Fitting an antibody Fv to a Helicobacter phosphatase

The target was D,D-heptose 1,7-bisphosphate phosphatase from Helicobacter.

Target sequence: MKCAFFDRDGVINKDLGYVYRIEDFVFCDGLFELLQTLKAQDYLLLVITNQSGIARGLYTESHLHTLHTYMQQCLQDKLGFNFDRIYFCPHAPEAHCECRKPNIGMIKQACKDFEIDLSRSFFVGDKITDMQCAQNANINEKFFLSNTNLADNSLKNVQNITTLRQLHSIIKAHQTQS

Starting Fv, numbered sequentially along each chain: VH: QVQLLESGAELARPGASVKLSCKASGYTYDDYEAQWVRQRPGQGLEWIGAIEPRIRFTRYSQKFKGKATLTADTSSSTASMQLSSLASEDSAVYYCARQDDFQTYWGQGTSVTVSS VL: DIQMTQSPSSLSASLGGKVTITCKANQDISKYLAWYQHKPGKGPRLLIYYASKLESGISSRFSGSGSGRDYSFSISNLEPEDAATYYCLQSLGLSYTFGGGTKLEIK

Backbone model:
């Protein structure tokens, strides 16, 4: 099945820095419409997020679970569905853990949990490490959500977008091929 | 390759303030933390603090709270440290460092000399 | 702040030999420990991260181990270029701490 991989902070929710409290969680504009179209086109919807705040002691895995339960309930109430699974890495950058993006441990686990066709999948993120993770995992399409251009020439098949509504338009132009 | 360009040597009087800067070359965004370390003459390394430039989140060693203030300017990829109320024990070489998910990059060091 | 006790403060060793340096934290630091090499006139150099992982481009003559509060660092087959001061750094939580350092002389 084809998959849409989402970074959380700066893509799903506004990146206010170490967002773990429900009152700080604000959905990014255009997300709901994008998710509706992706679901209608039979995309698996997965979240791939680095959560170094846990290792730094700013919040716990329990706090993160509570936040993600809130997020999933909001999506269920608004859309009638939510993300199929949320993967997170609790480690600080200093650990250089296999699960932490740009390493591909979370993508590998997703591929064990679901039968994913990475050649028909995309990754949307707001950091270069998201694009590097997607490339290291052989995810075909990469969307860099940023007001600044990507500076790394080694990354292939990356499109710069400044809004989720731009991505929505691109995805609507994708026709289901059968 | 990322390189760190640090500001030049400083000579200051006791009680003054100085501001050290550290610019990362070759990148147009600041997703990576900047850290500050010092070494006093004949002493070991001391960790001072760090800043995450995008979210402007700062952390400090307890010893340096009130002594050091970290800031960042994402438009210029520059991290800065202000040292206040300088005393002779603040005479040291100050290093900036950036750690991404793969490597740690160190500056050459900036000398600060506090003399009366 | 977490306290780090590094031992020994100095040592001498012969070319081709092996040395071991230790760091002990006053609380569990969950392998958030790195080892640095520092030579005069240069910035510190990361050798080992997350207690035992070798930094890219660093010789496998350098190794690290440990967990909880107790960590070790070793250099095998000593070379003249290994003469330096070595530091552990704990990186758990918000405030990091260097060990006191170990000056290594090669005879």
């Amino acid at each position: 099945m084809k998959c849409a991989f989402f970074d959380r902070d700066g893509v799903i929710n506004k990146d206010l820095g170490y967002v773990y409290r429900i009152e700080d969680f604000v959905f990014c504009d255009g997300l709901f419409e994008l998710l509706q179209t992706l679901k209608a086109q039979d995309y698996l919807l997965l979240v791939i997020t680095n959560q170094s705040g846990i290792a730094r002691g700013l919040y716990t895995e329990s706090h993160l679970h509570t936040l993600h339960t809130y997020m999933q309930q909001c999506l269920q109430d608004k859309l009638g569905f939510n993300f199929d699974r949320i993967y997170f890495c609790p480690h600080a950058p200093e650990a250089h853990c296999e699960c932490r993006k740009p390493n591909i441990g979370m993508i590998k686990q997703a591929c064990k949990d679901f039968e994913i066709d990475l050649s028909r999948s995309f990754f949307v993120g707001d950091k270069i490490t998201d694009m590097q993770c997607a490339q290291n995992a052989n995810i075909n399409e990469k969307f860099f959500l940023s007001n600044t251009n990507l500076a790394d020439n080694s990354l292939k098949n990356v499109q710069n977008i400044t809004t989720l509504r731009q991505l929505h338009s691109i995805i609507k132009a994708h026709q289901t091929q059968s | 390759q990322v390189q760190l360009l640090e500001s030049g040597a400083e000579l200051a009087r006791p009680g003054a303030s100085v501001k050290l800067s550290c610019k990362a070359s070759g990148y147009t965004y600041d997703d990576y933390e900047a850290q500050w370390v010092r070494q006093r003459p004949g002493q070991g390394l001391e960790w001072i603090g760090a800043i995450e430039p995008r979210i402007r989140f700062t952390r400090y060693s307890q010893k340096f709270k009130g002594k050091a203030t970290l800031t960042a300017d994402t438009s210029s990829s520059t991290a800065s440290m202000q040292l206040s109320s300088l005393a002779s024990e603040d005479s040291a070489v100050y290093y900036c460092a950036r750690q991404d998910d793969f490597q740690t990059y160190w500056g050459q060091g900036t000398s600060v000399t506090v003399s009366s | 702040d977490i306290q780090m006790t590094q031992s020994p403060s100095s040592l001498s060793a012969s070319l081709g030999g092996k040395v071991t340096i230790t760091c002990k934290a006053n609380q569990d630091i969950s392998k958030y420990l790195a080892w640095y090499q520092h030579k005069p006139g240069k910035g510190p150099r990361l050798l080992i991260y997350y207690a035992s992982k070798l930094e890219s481009g660093i010789s496998s003559r350098f190794s690290g181990s440990g967990s909880g509060r107790d960590y070790s660092f070793s250099i095998s087959n000593l070379e003249p270029e290994d003469a330096a001061t070595y530091y552990c750094l704990q990186s758990l939580g918000l405030s990091y701490t260097f060990g006191g350092g170990t000056k290594l002389e090669i005879k």

Every structure and every effect on binding described here came from computation, not from experiment.

The first trial changed VH Tyr29 to Phe, VH Glu52 to Asp, VL Tyr50 to Leu and VL Leu94 to Lys. Predicted binding was reduced, and the starting design remained the baseline. All four original residues had touched the target: VH Tyr29 at Ile128, VH Glu52 at Tyr18 and Arg56, VL Tyr50 at Ala95, and VL Leu94 at Leu58. The variant could not be placed reliably on the target, so the loss could not be traced to any one substitution.

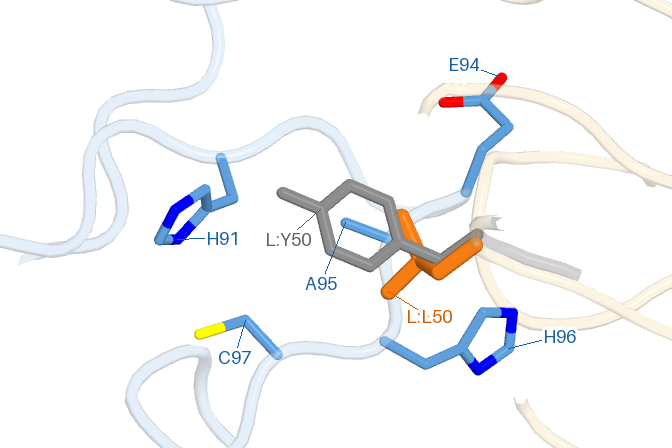
VL Tyr50 to Leu, laid onto the earlier design's pose near target Glu94, Ala95 and His96, with the old side chain gray, the new one orange and target residues blue. The close-ups each come from a single predicted structure, whose polar contacts are dashed; the description keeps to bonds found in a majority of the models.

The second trial took VL Tyr96 to Phe, in CDR-L3. This substitution greatly enhanced predicted affinity and gave us a new baseline. The tyrosine had hydrogen-bonded to target Arg56 and Glu94, whereas phenylalanine, lacking the hydroxyl, simply rested against both. The salt bridges from VH Glu33 and VH Glu52 to Arg56 also disappeared, as did a contact between VL Tyr32 and target Ala55. Why should fewer polar contacts help? Burying polar groups costs them their water, and perhaps these bonds had not repaid that cost.

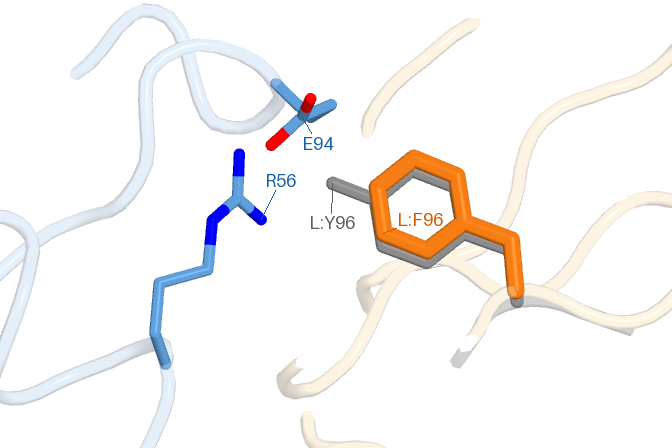
VL Tyr96 to Phe, with target Arg56 and Glu94.

Next came VL Tyr49 to Gln, in the framework beside CDR-L2. In this variant, modelled recognition of the target was essentially intact, and the baseline stayed. Glutamine kept the contact with target His96 and added one with Glu94. VL Lys53 and VL Glu55 gained hydrogen bonds to His96, while VH Asp101 lost its own. The rearrangement appeared to be an even trade.

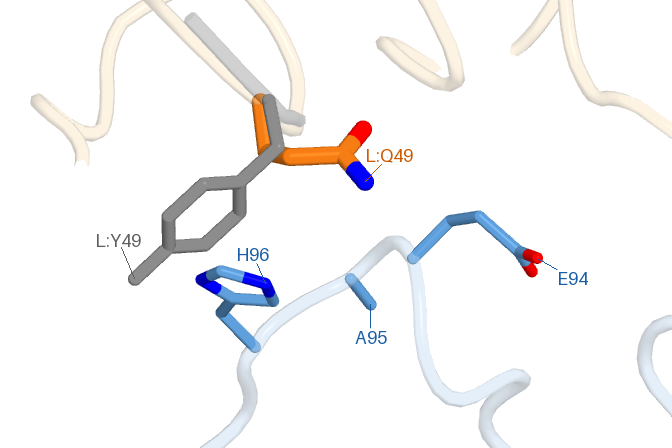
VL Tyr49 to Gln, with target Glu94, Ala95 and His96.

The fourth trial changed VH Arg59 to Trp, in CDR-H2. The computed interface was far worse than the baseline's, and the substitution was dropped. Arg59 had sat close to target Arg56, two positive charges that we might expect to repel. Tryptophan removed that pairing but found no lasting contact of its own. Elsewhere, VH Glu33 regained its salt bridge to Arg56, VH Asp101 reached target Thr129, and VL Ser91 traded packing for a hydrogen bond with target Glu94. These contacts did not explain the loss.

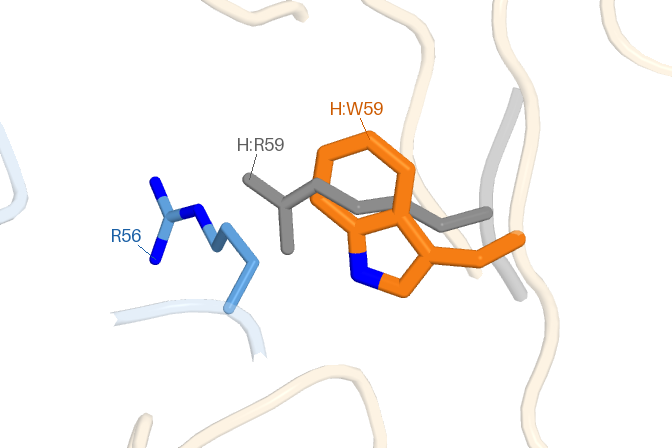
VH Arg59 to Trp, with target Arg56.

The fifth trial changed VL Tyr32 to Phe, in CDR-L1. Predicted binding fell sharply, so the baseline was kept. The tyrosine had lain against target Ala92 and Ala95 and hydrogen-bonded to the backbone of Ala92. Without the hydroxyl, the model settled on no dependable arrangement of the complex, which suggested that this bond helped hold the Fv in position.

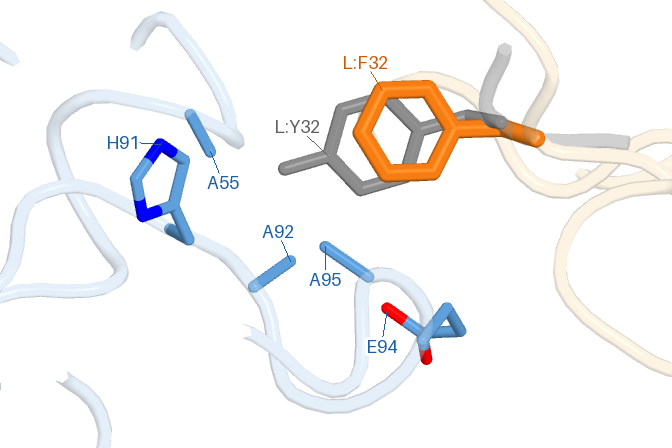
VL Tyr32 to Phe, with target Ala55, Ala92, Glu94 and Ala95.

The sixth trial paired VL Glu55 to Gln, in CDR-L2, with VL Ser91 to Asn, in CDR-L3. Together they enhanced predicted affinity, and both entered the baseline. Neither residue at VL position 55 held a steady contact, and Asn91 lay against target Glu94 as serine had. Removing a negative charge might have suited a site containing that glutamate, but the contacts offered no clear explanation, and neither substitution was tested alone.

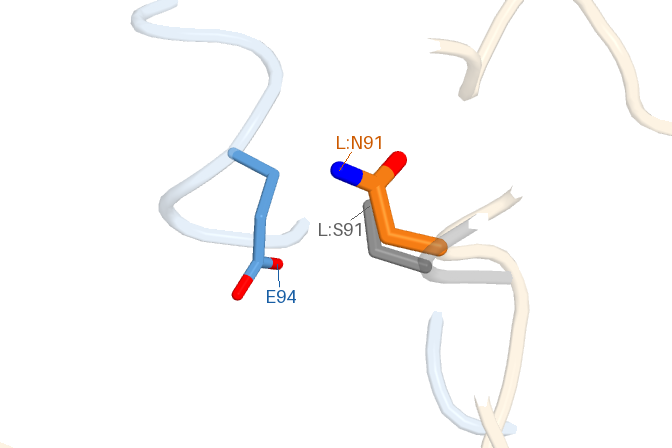
VL Ser91 to Asn, with target Glu94.

The seventh trial combined VH Tyr27 to Ala, VH Pro53 to Ala, VH Ile55 to Val and VL Tyr49 to Gln. Modelled recognition was better, and all four were carried forward. VH positions 27 and 53 made no stable contact before or after. The smaller VH Val55 kept target Gly17 but let go of Tyr18, and VL Gln49 again touched Glu94 and His96. Meanwhile VH Tyr29 gained packing on target Ile128, and VH Asp101 shifted from His96 and Pro102 to a salt bridge with Arg100 and a contact with Thr129. The heavy-chain loops may have seated more comfortably, though the credit belonged to the set as a whole.

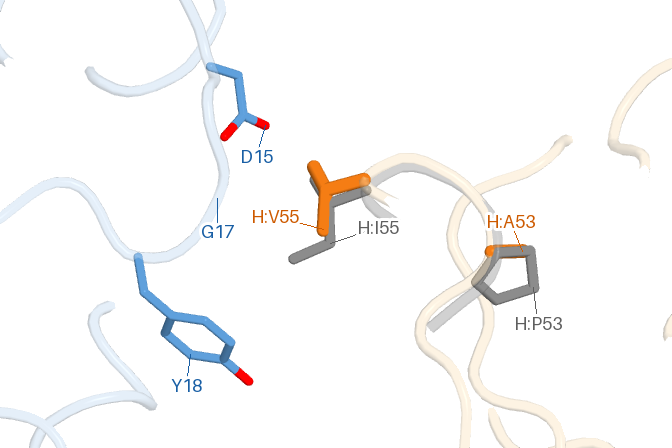
VH Ile55 to Val and VH Pro53 to Ala, with target Asp15, Gly17 and Tyr18.

The eighth trial took VL Gly93 to Asn, in CDR-L3. The predicted interface was much poorer than that of the baseline, which stood. Glycine had only grazed target Ala55 and Arg56, and asparagine grazed Arg56 alone. Farther away, VH Phe102 lost target Ile128 and VL Tyr32 lost Glu94. Glycine permits backbone shapes that other residues adopt less easily, so the added side chain may have distorted the loop or crowded the fit.

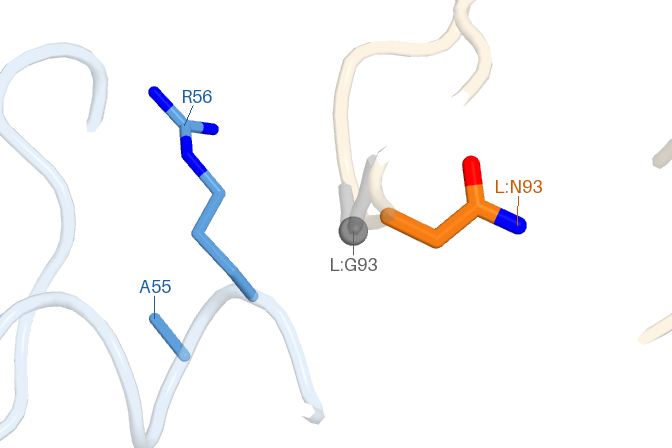
VL Gly93 to Asn, with target Ala55 and Arg56.

The ninth trial changed VH Arg54 to Lys, VL Lys53 to Asn, VL Asn91 back to Ser, and VL Phe96 to Gly. Computed binding was greatly reduced, and none was kept. VH Lys54 preserved the salt bridge and backbone hydrogen bond to target Asp126 but no longer leaned on Lys127. VL Asn53 lost the lysine's hydrogen bonds to the backbone of target Ala95 and His96, and VL Gly96 had no ring to offer Arg56. VL Ser91 hydrogen-bonded to target Glu94, while VH Gln99 stopped doing so. Losing the ring and the lysine's reach was a plausible cause, but the effects could not be separated.

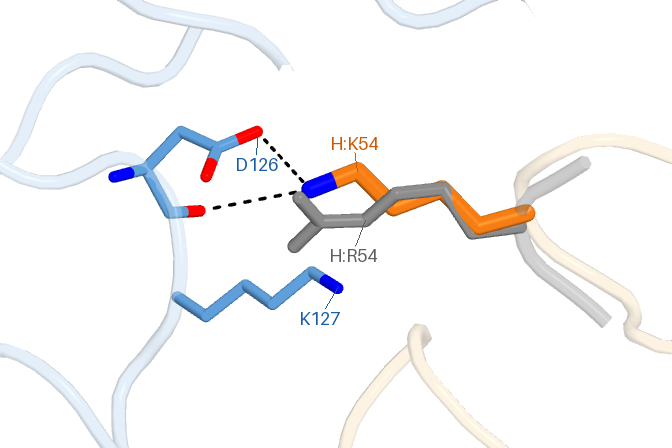
VH Arg54 to Lys, with target Asp126 and Lys127.

The tenth trial revisited VL Tyr32 to Phe on the current baseline. The substitution strongly reduced predicted affinity and was again discarded. This time we could see the ring, still against target Glu94 and Ala95 but with neither the hydrogen bond nor the packing at Ala92. A new contact between VL Lys53 and target His96 did not compensate. Two different backgrounds thus pointed to the same hydroxyl.

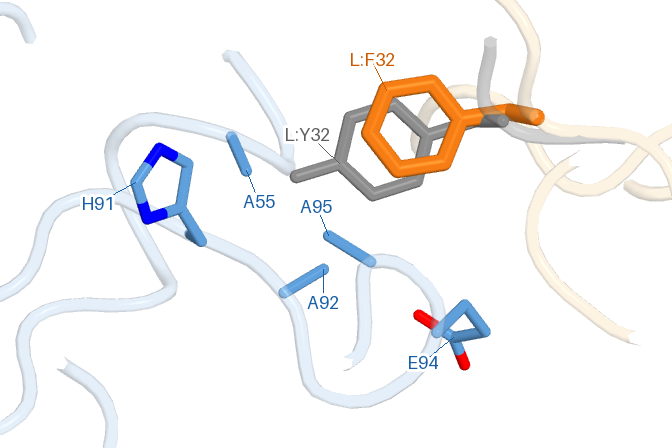
VL Tyr32 to Phe, with target His91, Ala92, Glu94 and Ala95.

The eleventh trial changed VL Leu92 to Gly, in CDR-L3. Predicted recognition was about the same, and the baseline was retained. Leucine had merely brushed target Ala55, and glycine brushed Ala55 and Arg56. The leucine side chain apparently contributed little.

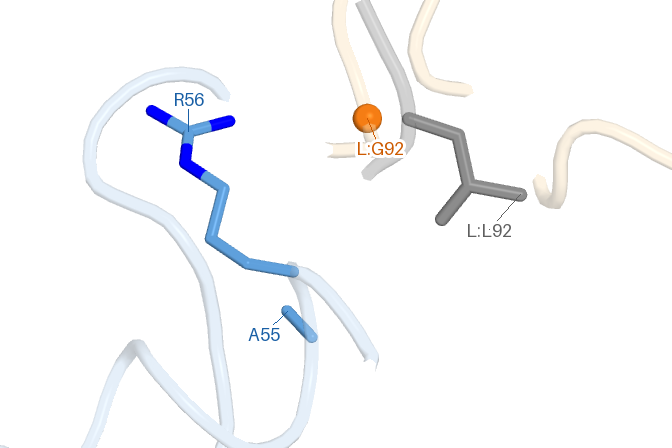
VL Leu92 to Gly, with target Ala55 and Arg56.

The twelfth trial brought together VH Tyr29 to Asp, VL Tyr50 to Met, VL Lys53 to Ile and VL Leu92 to Met. The modelled interface was worse than the baseline's, and the set was dropped. VH Asp29 still met target Ile128, and VL Met50 touched Glu94 as well as Ala95, while VL Met92 stayed clear of the target. VL Ile53, with no polar side chain, lost the backbone hydrogen bonds to Ala95 and His96. VL Tyr32 also lost its bond to Ala92, and VH Phe102 left Ile128. These losses may have outweighed a new salt bridge from VH Asp31 to target Lys127.

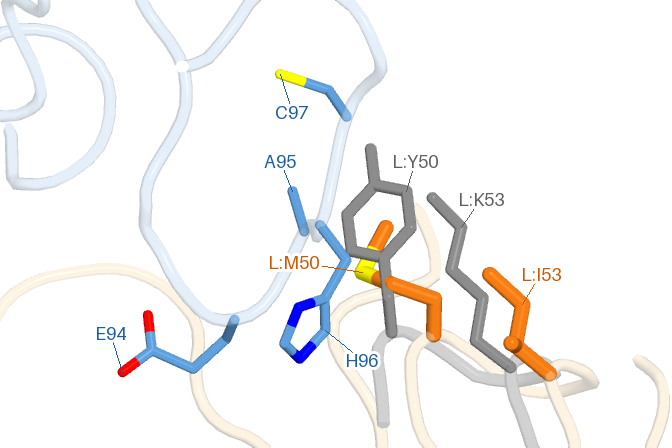
VL Tyr50 to Met and VL Lys53 to Ile, with target Glu94, Ala95, His96 and Cys97.

The thirteenth trial changed VH Arg59 to Leu. Predicted binding dropped steeply, and the baseline held. Like tryptophan, leucine made no persistent contact, and VH Glu33 again formed a salt bridge with target Arg56. One possible reading was that Arg59 balanced the Fv's nearby acidic residues, a job neither hydrophobic replacement could do, though the contacts did not establish this.

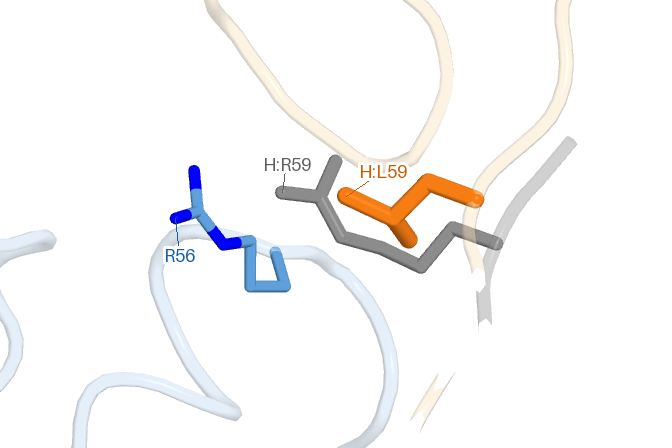
VH Arg59 to Leu, with target Arg56.

The fourteenth trial changed VH Asp101 to Glu, in CDR-H3, and reverted VH Ala27 to Tyr, VL Gln49 to Tyr and VL Asn91 to Ser. The combination reduced predicted affinity and was not adopted. The longer VH Glu101 kept target Arg100 and Thr129 and added Pro102 and a backbone hydrogen bond with His96. VH Tyr27 stayed off the target, VL Ser91 kept the asparagine's contacts, and VL Tyr49 gave up Glu94. VH Asp31 gained a salt bridge to target Lys127, but packing was lost between VH Arg54 and Lys127, VH Phe102 and Ile128, and VL Tyr32 and Glu94. Local gains seemed to come at the expense of the wider fit.

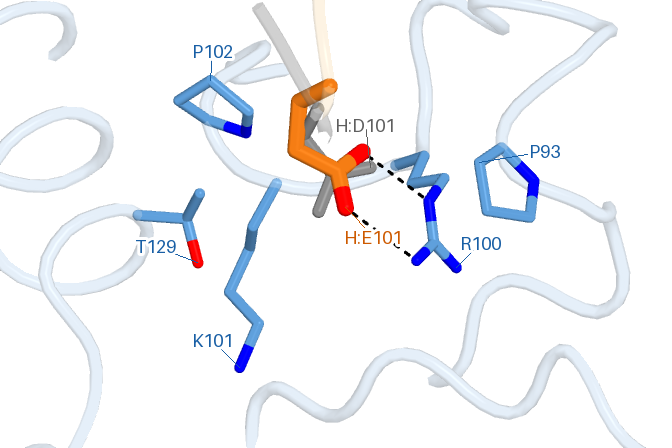
VH Asp101 to Glu, with target Pro93, Arg100, Pro102 and Thr129.

The best design was therefore the one from the seventh trial, with a confidently modelled interface and far better predicted binding than the start. It carried VH Tyr27 to Ala, Pro53 to Ala and Ile55 to Val, together with VL Tyr49 to Gln, Glu55 to Gln, Ser91 to Asn and Tyr96 to Phe.

Final sequence: VH: QVQLLESGAELARPGASVKLSCKASGATYDDYEAQWVRQRPGQGLEWIGAIEARVRFTRYSQKFKGKATLTADTSSSTASMQLSSLASEDSAVYYCARQDDFQTYWGQGTSVTVSS VL: DIQMTQSPSSLSASLGGKVTITCKANQDISKYLAWYQHKPGKGPRLLIQYASKLQSGISSRFSGSGSGRDYSFSISNLEPEDAATYYCLQNLGLSFTFGGGTKLEIK

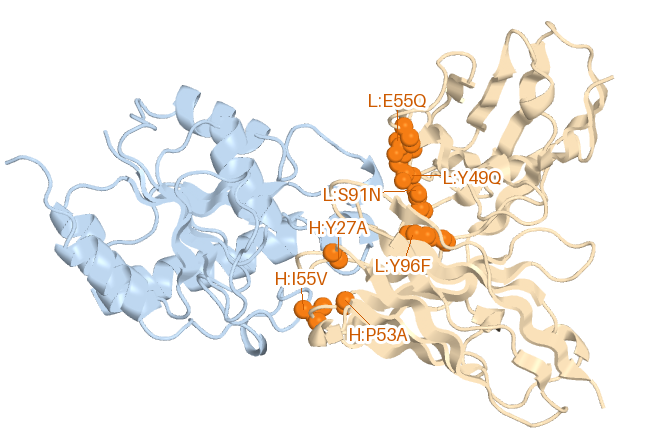
The final complex, with the target pale blue, the Fv pale orange and the side chains that differ from the start as orange spheres.

So what did this target want? The single substitutions gave the firmest guidance. The predictions favored phenylalanine at VL 96 against target Arg56, tyrosine at VL 32 bonding to the backbone of target Ala92, glycine at VL 93, and arginine at VH 59 despite the like charge nearby. VL 49 and VL 92 tolerated some change.

With less direct support, the predictions favored VL Lys53 reaching the backbone of target Ala95 and His96, VH Arg54 paired with Asp126, and VH Asp101 paired with Arg100. The amides of VL Asn91 and VH Gln99 met target Glu94. Aromatic rings supplied much of the packing, with VH Phe57 on target Tyr18 and Leu58, and VH Phe102 on Pro102, Ile128, Thr129 and Gln132.

The changes to avoid, by these predictions, were removing the hydroxyl at VL 32, restoring it at VL 96, putting asparagine at VL 93, and placing a large hydrophobic residue at VH 59. An extra salt bridge was never, by itself, a reliable sign of better predicted binding.